Mutations in an antibody Fv modelled against a bacterial CoA-binding domain protein

The target is a bacterial CoA-binding domain protein, and the binder is an antibody Fv.

Target sequence: MTMNHTKRLDFKKIKTIAIVGLSDKPDRPSYKVGKYLLEKGFKIFPINPNIKEVFGLKSYPNLISINQLIDVVDIFRKSEFVEAIVDEAIKIGAKIIWMQEGVINENAATKARSAGLTVVMNMCMMKAHKKC

Starting design: VH: DVQLQESGPSLVKPSQTLSLTCSVTGDSISNFLGSWIRKFPGNRLEYMGFVFNAVRKHYNPSLKSRISITRDTSKNQYYLDLNSVTTEDTATYYCANLQEGYWGQGTLVTVSA VL: DIVLTQSPATLSVTPGNSVSLSCRASQSVYDYLHWYQQKSHESPRLLIKYASESVSGIPSRFSGSGSGTDFTLSINSVETEDFGMYFCQQSDDLPHTFGGGTKLEIK

Predicted complex (target, then binder):
Amino acid sequence: MTMNHTKRLDFKKIKTIAIVGLSDKPDRPSYKVGKYLLEKGFKIFPINPNIKEVFGLKSYPNLISINQLIDVVDIFRKSEFVEAIVDEAIKIGAKIIWMQEGVINENAATKARSAGLTVVMNMCMMKAHKKC
Amino acid sequence: DVQLQESGPSLVKPSQTLSLTCSVTGDSISNFLGSWIRKFPGNRLEYMGFVFNAVRKHYNPSLKSRISITRDTSKNQYYLDLNSVTTEDTATYYCANLQEGYWGQGTLVTVSA
Amino acid sequence: DIVLTQSPATLSVTPGNSVSLSCRASQSVYDYLHWYQQKSHESPRLLIKYASESVSGIPSRFSGSGSGTDFTLSINSVETEDFGMYFCQQSDDLPHTFGGGTKLEIK
């Protein structure tokens, strides 16, 4: 699967999305993207240890605490934190690592691909979904 | 279509290990949180546990160390072992993917001397 | 463990009438509450997921509502094939738990 390209992704096969660094502040990109994806029918799992809920949804402190399979791990954290997030994503059996705009970590991407995950890097998932 | 089917003994003696197999067709168990649930006489349902892989698995604390759930991806099967059974373990046992709502037909296991 | 309390234990209804079944959780489960139907000698059948989401192949007369601790399964215009047991199940916390069930029977 190619880095930074979504042309091969089939959004119809995506049901569950964990959003790491999802903010409860409406002016933040993570909030806007999370709300968009929720309104488009995806089941959203907010990951933010600093809040208890957003959009009426339970916020999880980490990926390991989610009791369901996750298709996409969508990352709004600084690039330096991505490798640890990928380690968790591999453990829970996620299928896709999605690094949002400005999030770039080649070591994490290599690790994810070596474990069989698809990687999208430096791309807004909302913008990618709208182009479908 | 995804189908799940339980197999194993229908009669087990007290103190023995109850061993059941869930065979899955129509999808790979690598896409499953493979669960076991049992239904006691009187219609009480109890979640027993799930397996996804060696790291991601869970067992109901009510079963403590008596339960083990394992899988074999090459056979597309996952398994239940319940040790040291008593008559209180008499139930209909189901394998299921709870996230997707797929259930096997269930198999009655009677624990009796 | 999260306790799910279903009421009533038995509900008698004439076909064609509408009913509501209640499930109450001992703590918030957000929308992680699911409804199943189980008829005699059959496996459980998922009717509603995540409190109110429809499931493919389930008649539209089944609907769910609620969040947090109080949940309702509604059956609009009950049909004779709807008689049987109904269970709620939560997936918010481990272990997952089921309610004690409501028996829907012909009046």
């Amino acid at each position: 699967m190619t880095m930074n390209h979504t042309k091969r992704l089939d959004f119809k096969k995506i049901k569950t999305i964990a959003i790491v660094g999802l903010s409860d502040k409406p002016d933040r990109p993570s909030y806007k993207v999370g709300k968009y994806l929720l309104e488009k029918g995806f089941k959203i799992f907010p990951i933010n240890p600093n809040i208890k809920e957003v959009f009426g949804l339970k916020s999880y402190p980490n990926l390991i605490s989610i009791n369901q399979l996750i298709d996409v791990v969508d990352i709004f954290r600084k690039s330096e934190f991505v490798e640890a997030i990928v380690d968790e994503a591999i453990k829970i059996g996620a299928k896709i690592i999605w690094m949002q705009e400005g999030v770039i970590n080649e070591n994490a991407a290599t690790k994810a691909r070596s474990a069989g995950l698809t990687v999208v890097m430096n791309m807004c998932m909302m913008k990618a979904h709208k182009k479908c | 279509d995804v189908q799940l089917q339980e197999s194993g003994p229908s009669l087990v003696k007290p103190s023995q290990t109850l061993s059941l197999t869930c065979s899955v067709t129509g999808d790979s168990i690598s896409n499953f949180l493979g669960s076991w649930i049992r239904k006691f006489p009187g219609n009480r349902l109890e979640y027993m546990g799930f397996v996804f892989n060696a790291v991601r698995k869970h067992y109901n604390p009510s079963l403590k160390s008596r339960i083990s759930i394992t899988r074999d991806t090459s056979k597309n099967q996952y398994y239940l072992d319940l040790n040291s059974v008593t008559t209180e373990d008499t139930a209909t046992y189901y394998c299921a993917n709870l996230q997707e709502g797929y259930w096997g037909q269930g198999t009655l296991v009677t624990v009796s001397a | 463990d999260i306790v799910l309390t279903q009421s009533p234990a038995t509900l008698s209804v004439t076909p064609g009438n509408s009913v509501s079944l209640s499930c109450r959780a001992s703590q918030s489960v957000y929308d992680y509450l699911h409804w199943y139907q189980q008829k005699s000698h059959e496996s459980p059948r998922l009717l509603i997921k995540y409190a109110s989401e429809s499931v493919s192949g389930i008649p539209s007369r089944f609907s769910g509502s609620g969040s947090g601790t109080d949940f309702t399964l509604s059956i609009n215009s009950v049909e004779t094939e709807d008689f049987g047991m109904y269970f709620c199940q939560q997936s918010d916390d481990l272990p997952h738990t089921f309610g004690g069930g409501t028996k829907l029977e012909i009046k």

The site consists mostly of loops, with Lys43 and Phe45 contributed by a strand and Lys91 and Ile92 by a helix. The starting heavy chain lies over Gln68, Leu69 and Lys91 to Gly93, while the light chain faces Lys43, Phe45, Lys58, Tyr60, Asn67 and Gln68. Binder residues carry the prefix H: or L: and are numbered sequentially along each chain; unprefixed residues belong to the target. All structures and binding effects here are computational predictions, not measurements.

Trial 1 introduces H:R56K + L:Y50W, and the predicted effect on binding is positive. In CDR-H2, H:Arg56 hydrogen-bonds to the backbone of Ile66, Gln68 and Ile92. Lysine keeps only the Ile66 bond, stays against Ile92 and adds packing on Leu69. In CDR-L2, tryptophan packs on Lys43 as tyrosine does, but gives up the packing and hydrogen bond with Gln68. The H:Val55 contact with Lys91 and the H:Glu100 salt bridge to Lys15 also disappear. These contacts do not explain the gain, and neither mutation can be credited alone. The pair becomes the running best.

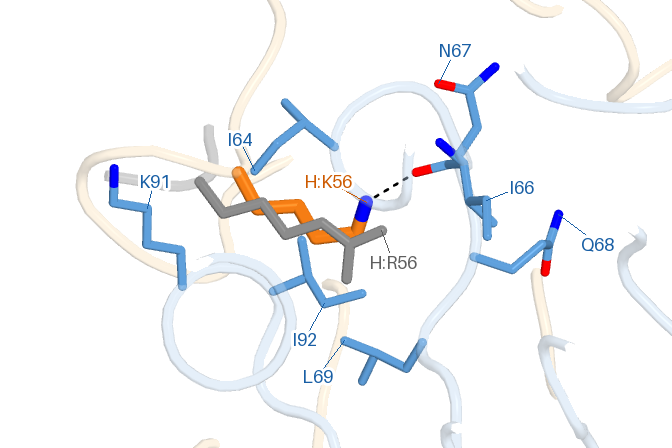
H:R56K near Ile66, Gln68, Leu69 and Ile92, with the old side chain gray, the new one orange and target residues blue. These views use one predicted model apiece and draw its polar contacts as dashes; the text follows the consensus of the predictions, so the two can differ.

Trial 2 makes L:Y32E in CDR-L1, which is predicted to make the binder stick more tightly. Glutamate preserves the hydrogen bond to Tyr60 while shedding the ring's packing on Lys43, Lys58 and Tyr60. L:Trp50 now reaches Phe45 and Gln68, and H:Glu100 regains Lys15. An acid plausibly suits this lysine-flanked patch, and the smaller side chain may let the tryptophan settle. The mutation is carried forward.

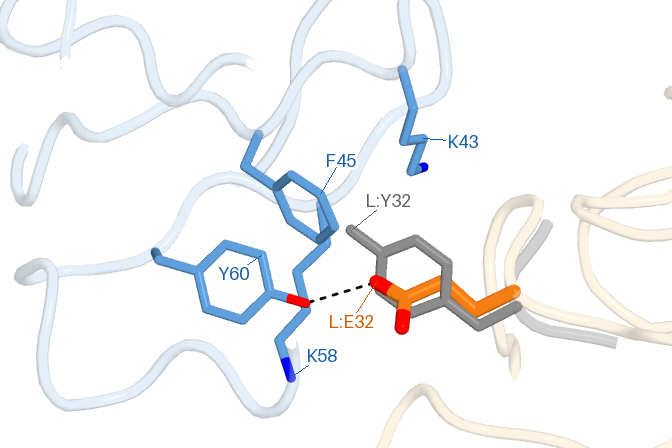
L:Y32E beside Lys43, Phe45, Lys58 and Tyr60.

Trial 3 tests H:N53E in CDR-H2, which is harmful to predicted binding. Asparagine hydrogen-bonds to the backbone of Lys91, whereas glutamate finds no stable contact. The amide probably serves as a donor, a role a carboxylate cannot fill, even beside a lysine. H:Asn53 stays.

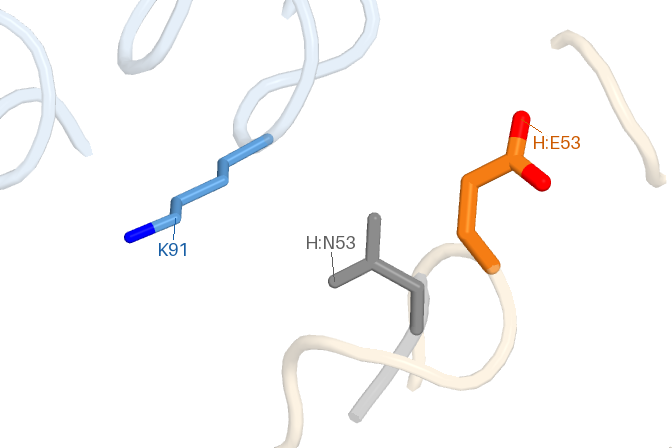
H:N53E next to Lys91.

In trial 4, the H:L33V variant is predicted to bind worse. Leucine at this CDR-H1 position packs on Gln68 and Leu69, but valine touches only Leu69. It appears too short to span both and is not retained.

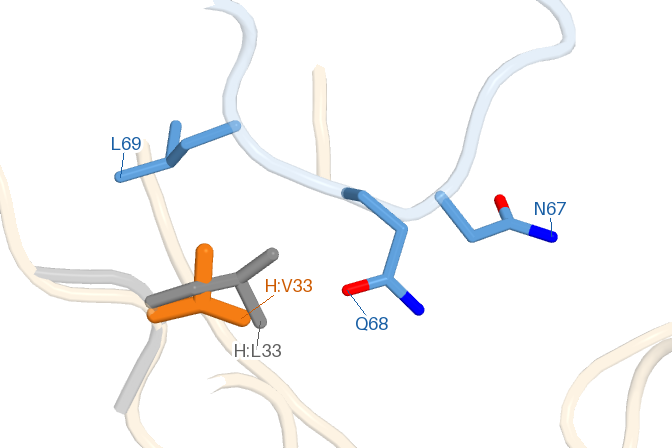
H:L33V facing Asn67, Gln68 and Leu69.

With H:L33D + H:F52Y in trial 5, the modelled association seems to deteriorate sharply. Aspartate loses Gln68 and only grazes Leu69. In CDR-H2, tyrosine keeps the phenylalanine's packing on Leu69 but loses Gly93. A new hydrogen bond from H:Lys56 to Asn67 does not compensate. Placing a charge and a hydroxyl near nonpolar Leu69 is a likely cost, though their shares are unknown. Both are dropped.

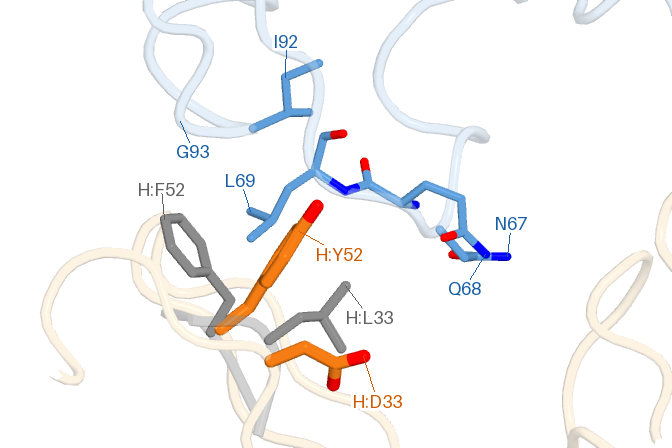
H:L33D + H:F52Y around Gln68, Leu69 and Gly93.

Once L:W50L is made in trial 6, the predicted interaction is undermined. Tryptophan covers Lys43, Phe45 and Gln68, while leucine reaches only Lys43. L:Glu32 leaves Tyr60 and takes over the Lys43 salt bridge from L:Asp31. H:Val55 returns to Lys91 and L:Ser91 gains a backbone hydrogen bond to Asn67, but these apparently cannot replace the broad indole surface. Tryptophan remains.

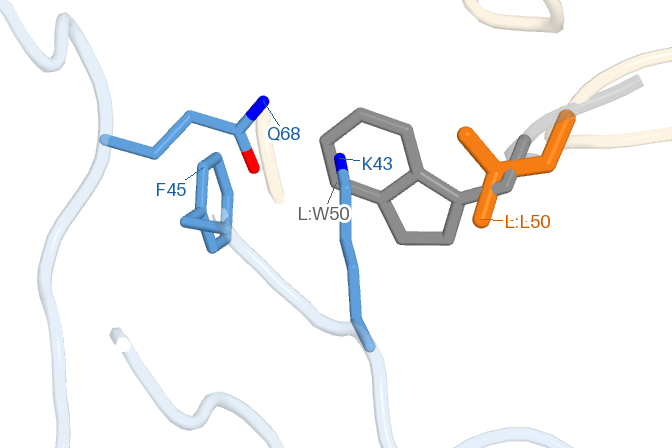
L:W50L against Lys43, Phe45 and Gln68.

Trial 7 combines H:N53S + L:Y30R, and the computed effect on binding is strongly negative. The running best uses H:Asn53 to bond with the Lys91 backbone and L:Tyr30, in CDR-L1, to pack on Glu53, Leu57 and Lys58. The variant cannot be placed reliably on the target, so its contacts are unknown. Serine may be too short, or arginine unwelcome beside Lys58, but the trial cannot separate these possibilities. Neither is kept.

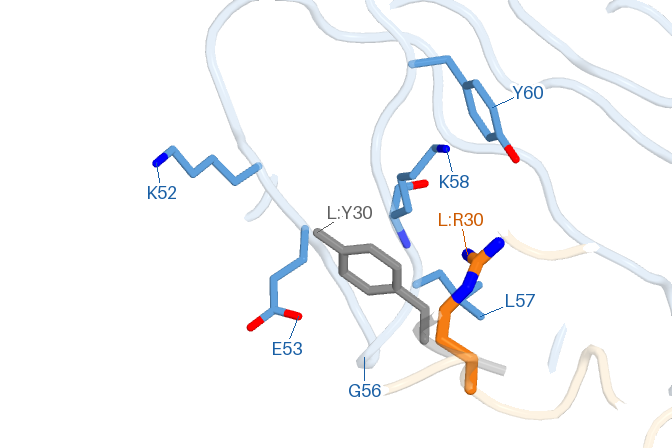
L:Y30R near Glu53, Leu57 and Lys58.

Trial 8 makes L:D31E + L:H96R, which is expected to make the binder stick less tightly. In CDR-L1, glutamate retains the aspartate's salt bridge to Lys43 and its packing on Leu57. In CDR-L3, arginine hydrogen-bonds to the backbone of Asn67, which histidine only brushes. H:Val55 gains Lys91, but L:Trp50 loses Phe45. That loss may outweigh the additions, although the contacts give no clear explanation. The running best stands.

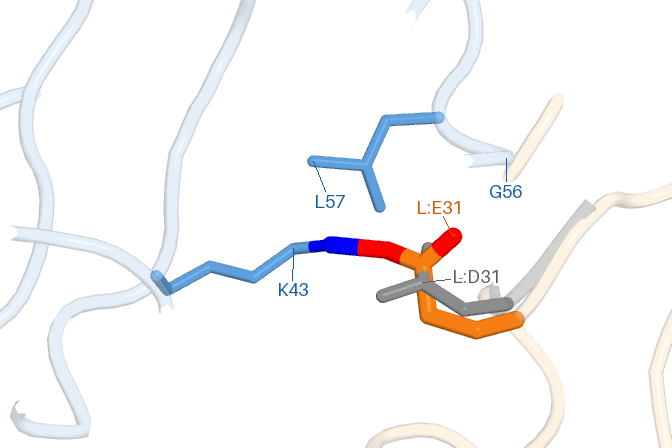
L:D31E beside Lys43, Gly56 and Leu57.

In trial 9, H:L33I + L:D92S is beneficial for predicted binding. Isoleucine packs on both Gln68 and Leu69, as leucine does. In CDR-L3, serine keeps the backbone hydrogen bond to Lys58, and the salt bridge passes from L:Asp92 to neighbouring L:Asp93. H:Phe50 also comes to pack on Asn67, and H:Val55 on Lys91. The gain may reflect a closer overall fit, with neither mutation isolated as its cause. This variant becomes the running best.

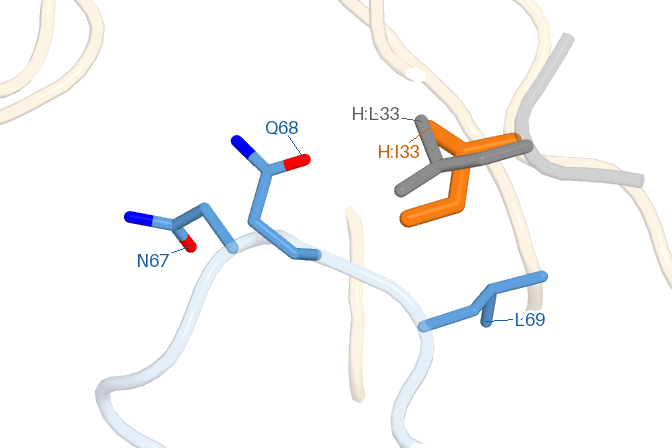
H:L33I facing Asn67, Gln68 and Leu69.

In trial 10, the L:S92H + L:L94I variant is modelled as binding worse. Histidine packs on Lys58 but loses the backbone hydrogen bond, and isoleucine makes only marginal contact with Asn67, where leucine packs. A bulkier ring or an earlier branch point may shift CDR-L3. Both mutations are discarded.

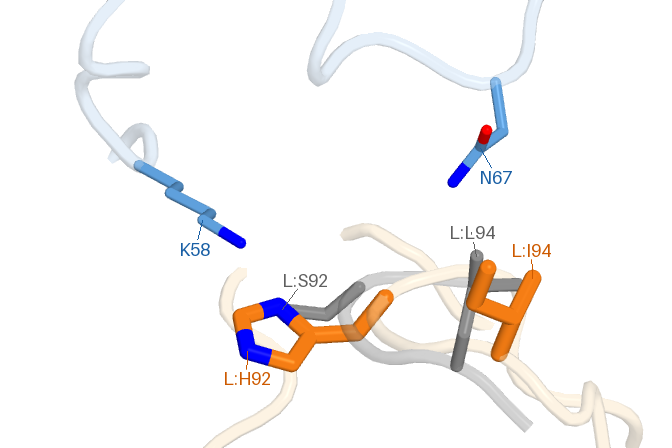
L:S92H + L:L94I beside Lys58 and Asn67.

With H:F50Y in trial 11, the predicted association seems to hold about level. This CDR-H2 ring still packs on Asn67, and its new hydroxyl hydrogen-bonds to that residue. The bond perhaps only repays the cost of removing water from the polar groups. Phenylalanine is retained.

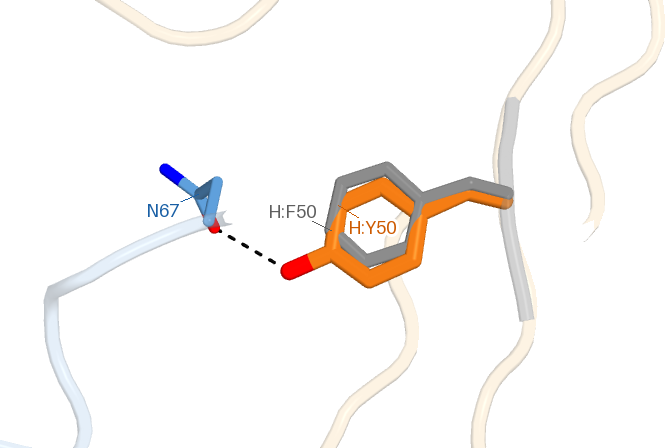
H:F50Y next to Asn67.

Once L:D31E + L:E32K is made in trial 12, the computed interaction is weakened. The Lys43 salt bridge and Leu57 packing at L:31 fade to slight contact, as does the Tyr60 hydrogen bond at L:32. L:Glu53 picks up Lys43, and new hydrogen bonds involving backbone atoms link H:Lys56 to Gln68 and L:Ser91 to Asn67. Since L:Glu31 keeps its contacts in trial 8, repulsion of the new lysine by Lys43 and Lys58 is a plausible cause, though it is not tested alone. The pair is dropped.

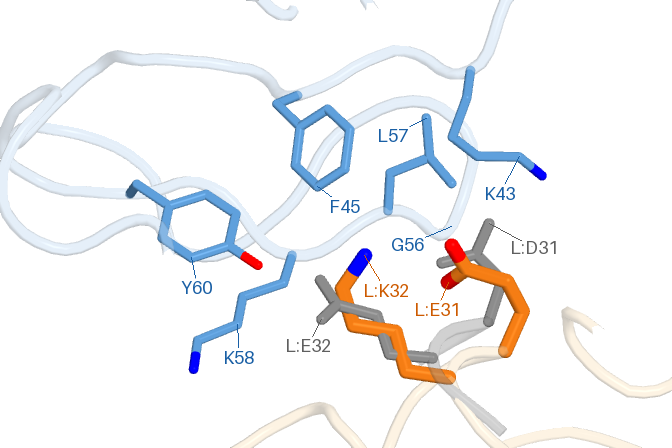
L:D31E + L:E32K among Lys43, Phe45, Leu57, Lys58 and Tyr60.

Trial 13 tests L:W50Q, and the predicted effect on binding is strongly negative. Like leucine, glutamine keeps Lys43 but loses Phe45 and Gln68. H:Phe50 also leaves Asn67, and L:Asp31 leaves Leu57. A flexible polar side chain seems a poor substitute for a broad ring, so tryptophan stays.

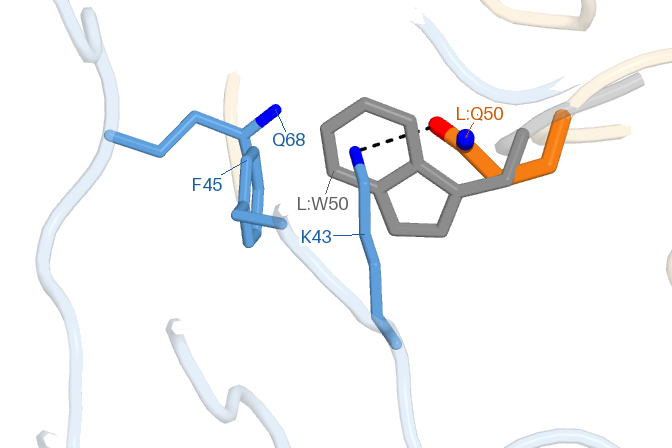
L:W50Q against Lys43, Phe45 and Gln68.

Trial 14 makes L:Y30N + L:L94D, which is predicted to make the binder stick much less tightly. Smaller polar residues replace the tyrosine on Glu53, Leu57 and Lys58 and the leucine on Asn67, and no dependable binding arrangement emerges. Lost packing at either position could be responsible. Neither mutation is carried forward.

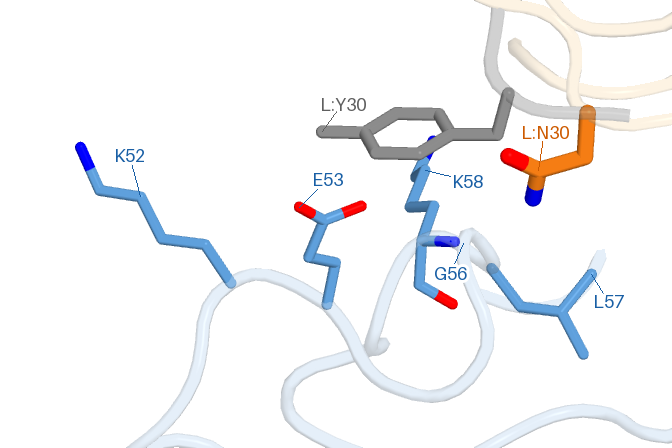
L:Y30N near Glu53, Leu57 and Lys58.

The best design overall comes from trial 9 and carries H:L33I + H:R56K + L:Y32E + L:Y50W + L:D92S. It is predicted to bind far better than the start, with a confidently modelled interface.

Final design: VH: DVQLQESGPSLVKPSQTLSLTCSVTGDSISNFIGSWIRKFPGNRLEYMGFVFNAVKKHYNPSLKSRISITRDTSKNQYYLDLNSVTTEDTATYYCANLQEGYWGQGTLVTVSA VL: DIVLTQSPATLSVTPGNSVSLSCRASQSVYDELHWYQQKSHESPRLLIKWASESVSGIPSRFSGSGSGTDFTLSINSVETEDFGMYFCQQSSDLPHTFGGGTKLEIK

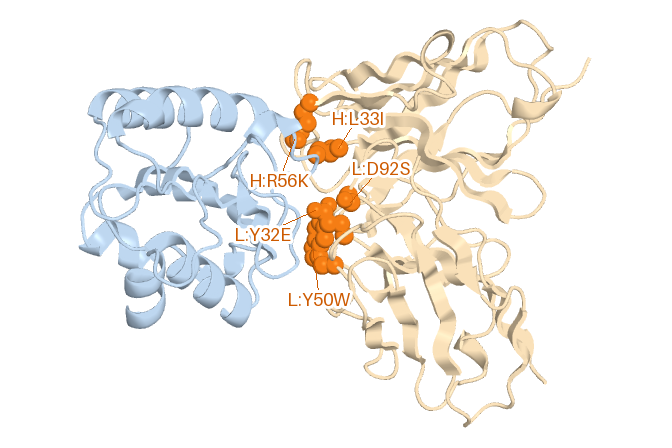
The whole final complex, with the target pale blue, the binder pale orange and side chains that differ from the start shown as orange spheres.

For the heavy chain, the predictions favor nonpolar packing around Leu69, with isoleucine or leucine at H:33 and phenylalanine at H:52. Either phenylalanine or tyrosine suits H:50. Target backbone supplies the hydrogen-bond partners: Lys91 for H:Asn53, Ile66 for H:Lys56 and Leu69 for H:Gln99. For the light chain, they favor a broad aromatic at L:50 across Lys43, Phe45 and Gln68, and glutamate at L:32 bonded to Tyr60. Acids at L:31, L:93 and H:100 pair with Lys43, Lys58 and Lys15, although the last two positions are never varied. L:Tyr30, L:Ser92 and L:Leu94 appear worth keeping, on evidence from paired mutations only. The predictions argue against shortening H:33, placing glutamate at H:53 or putting leucine or glutamine at L:50, and more tentatively against adding positive charge to CDR-L1 beside the target's lysines.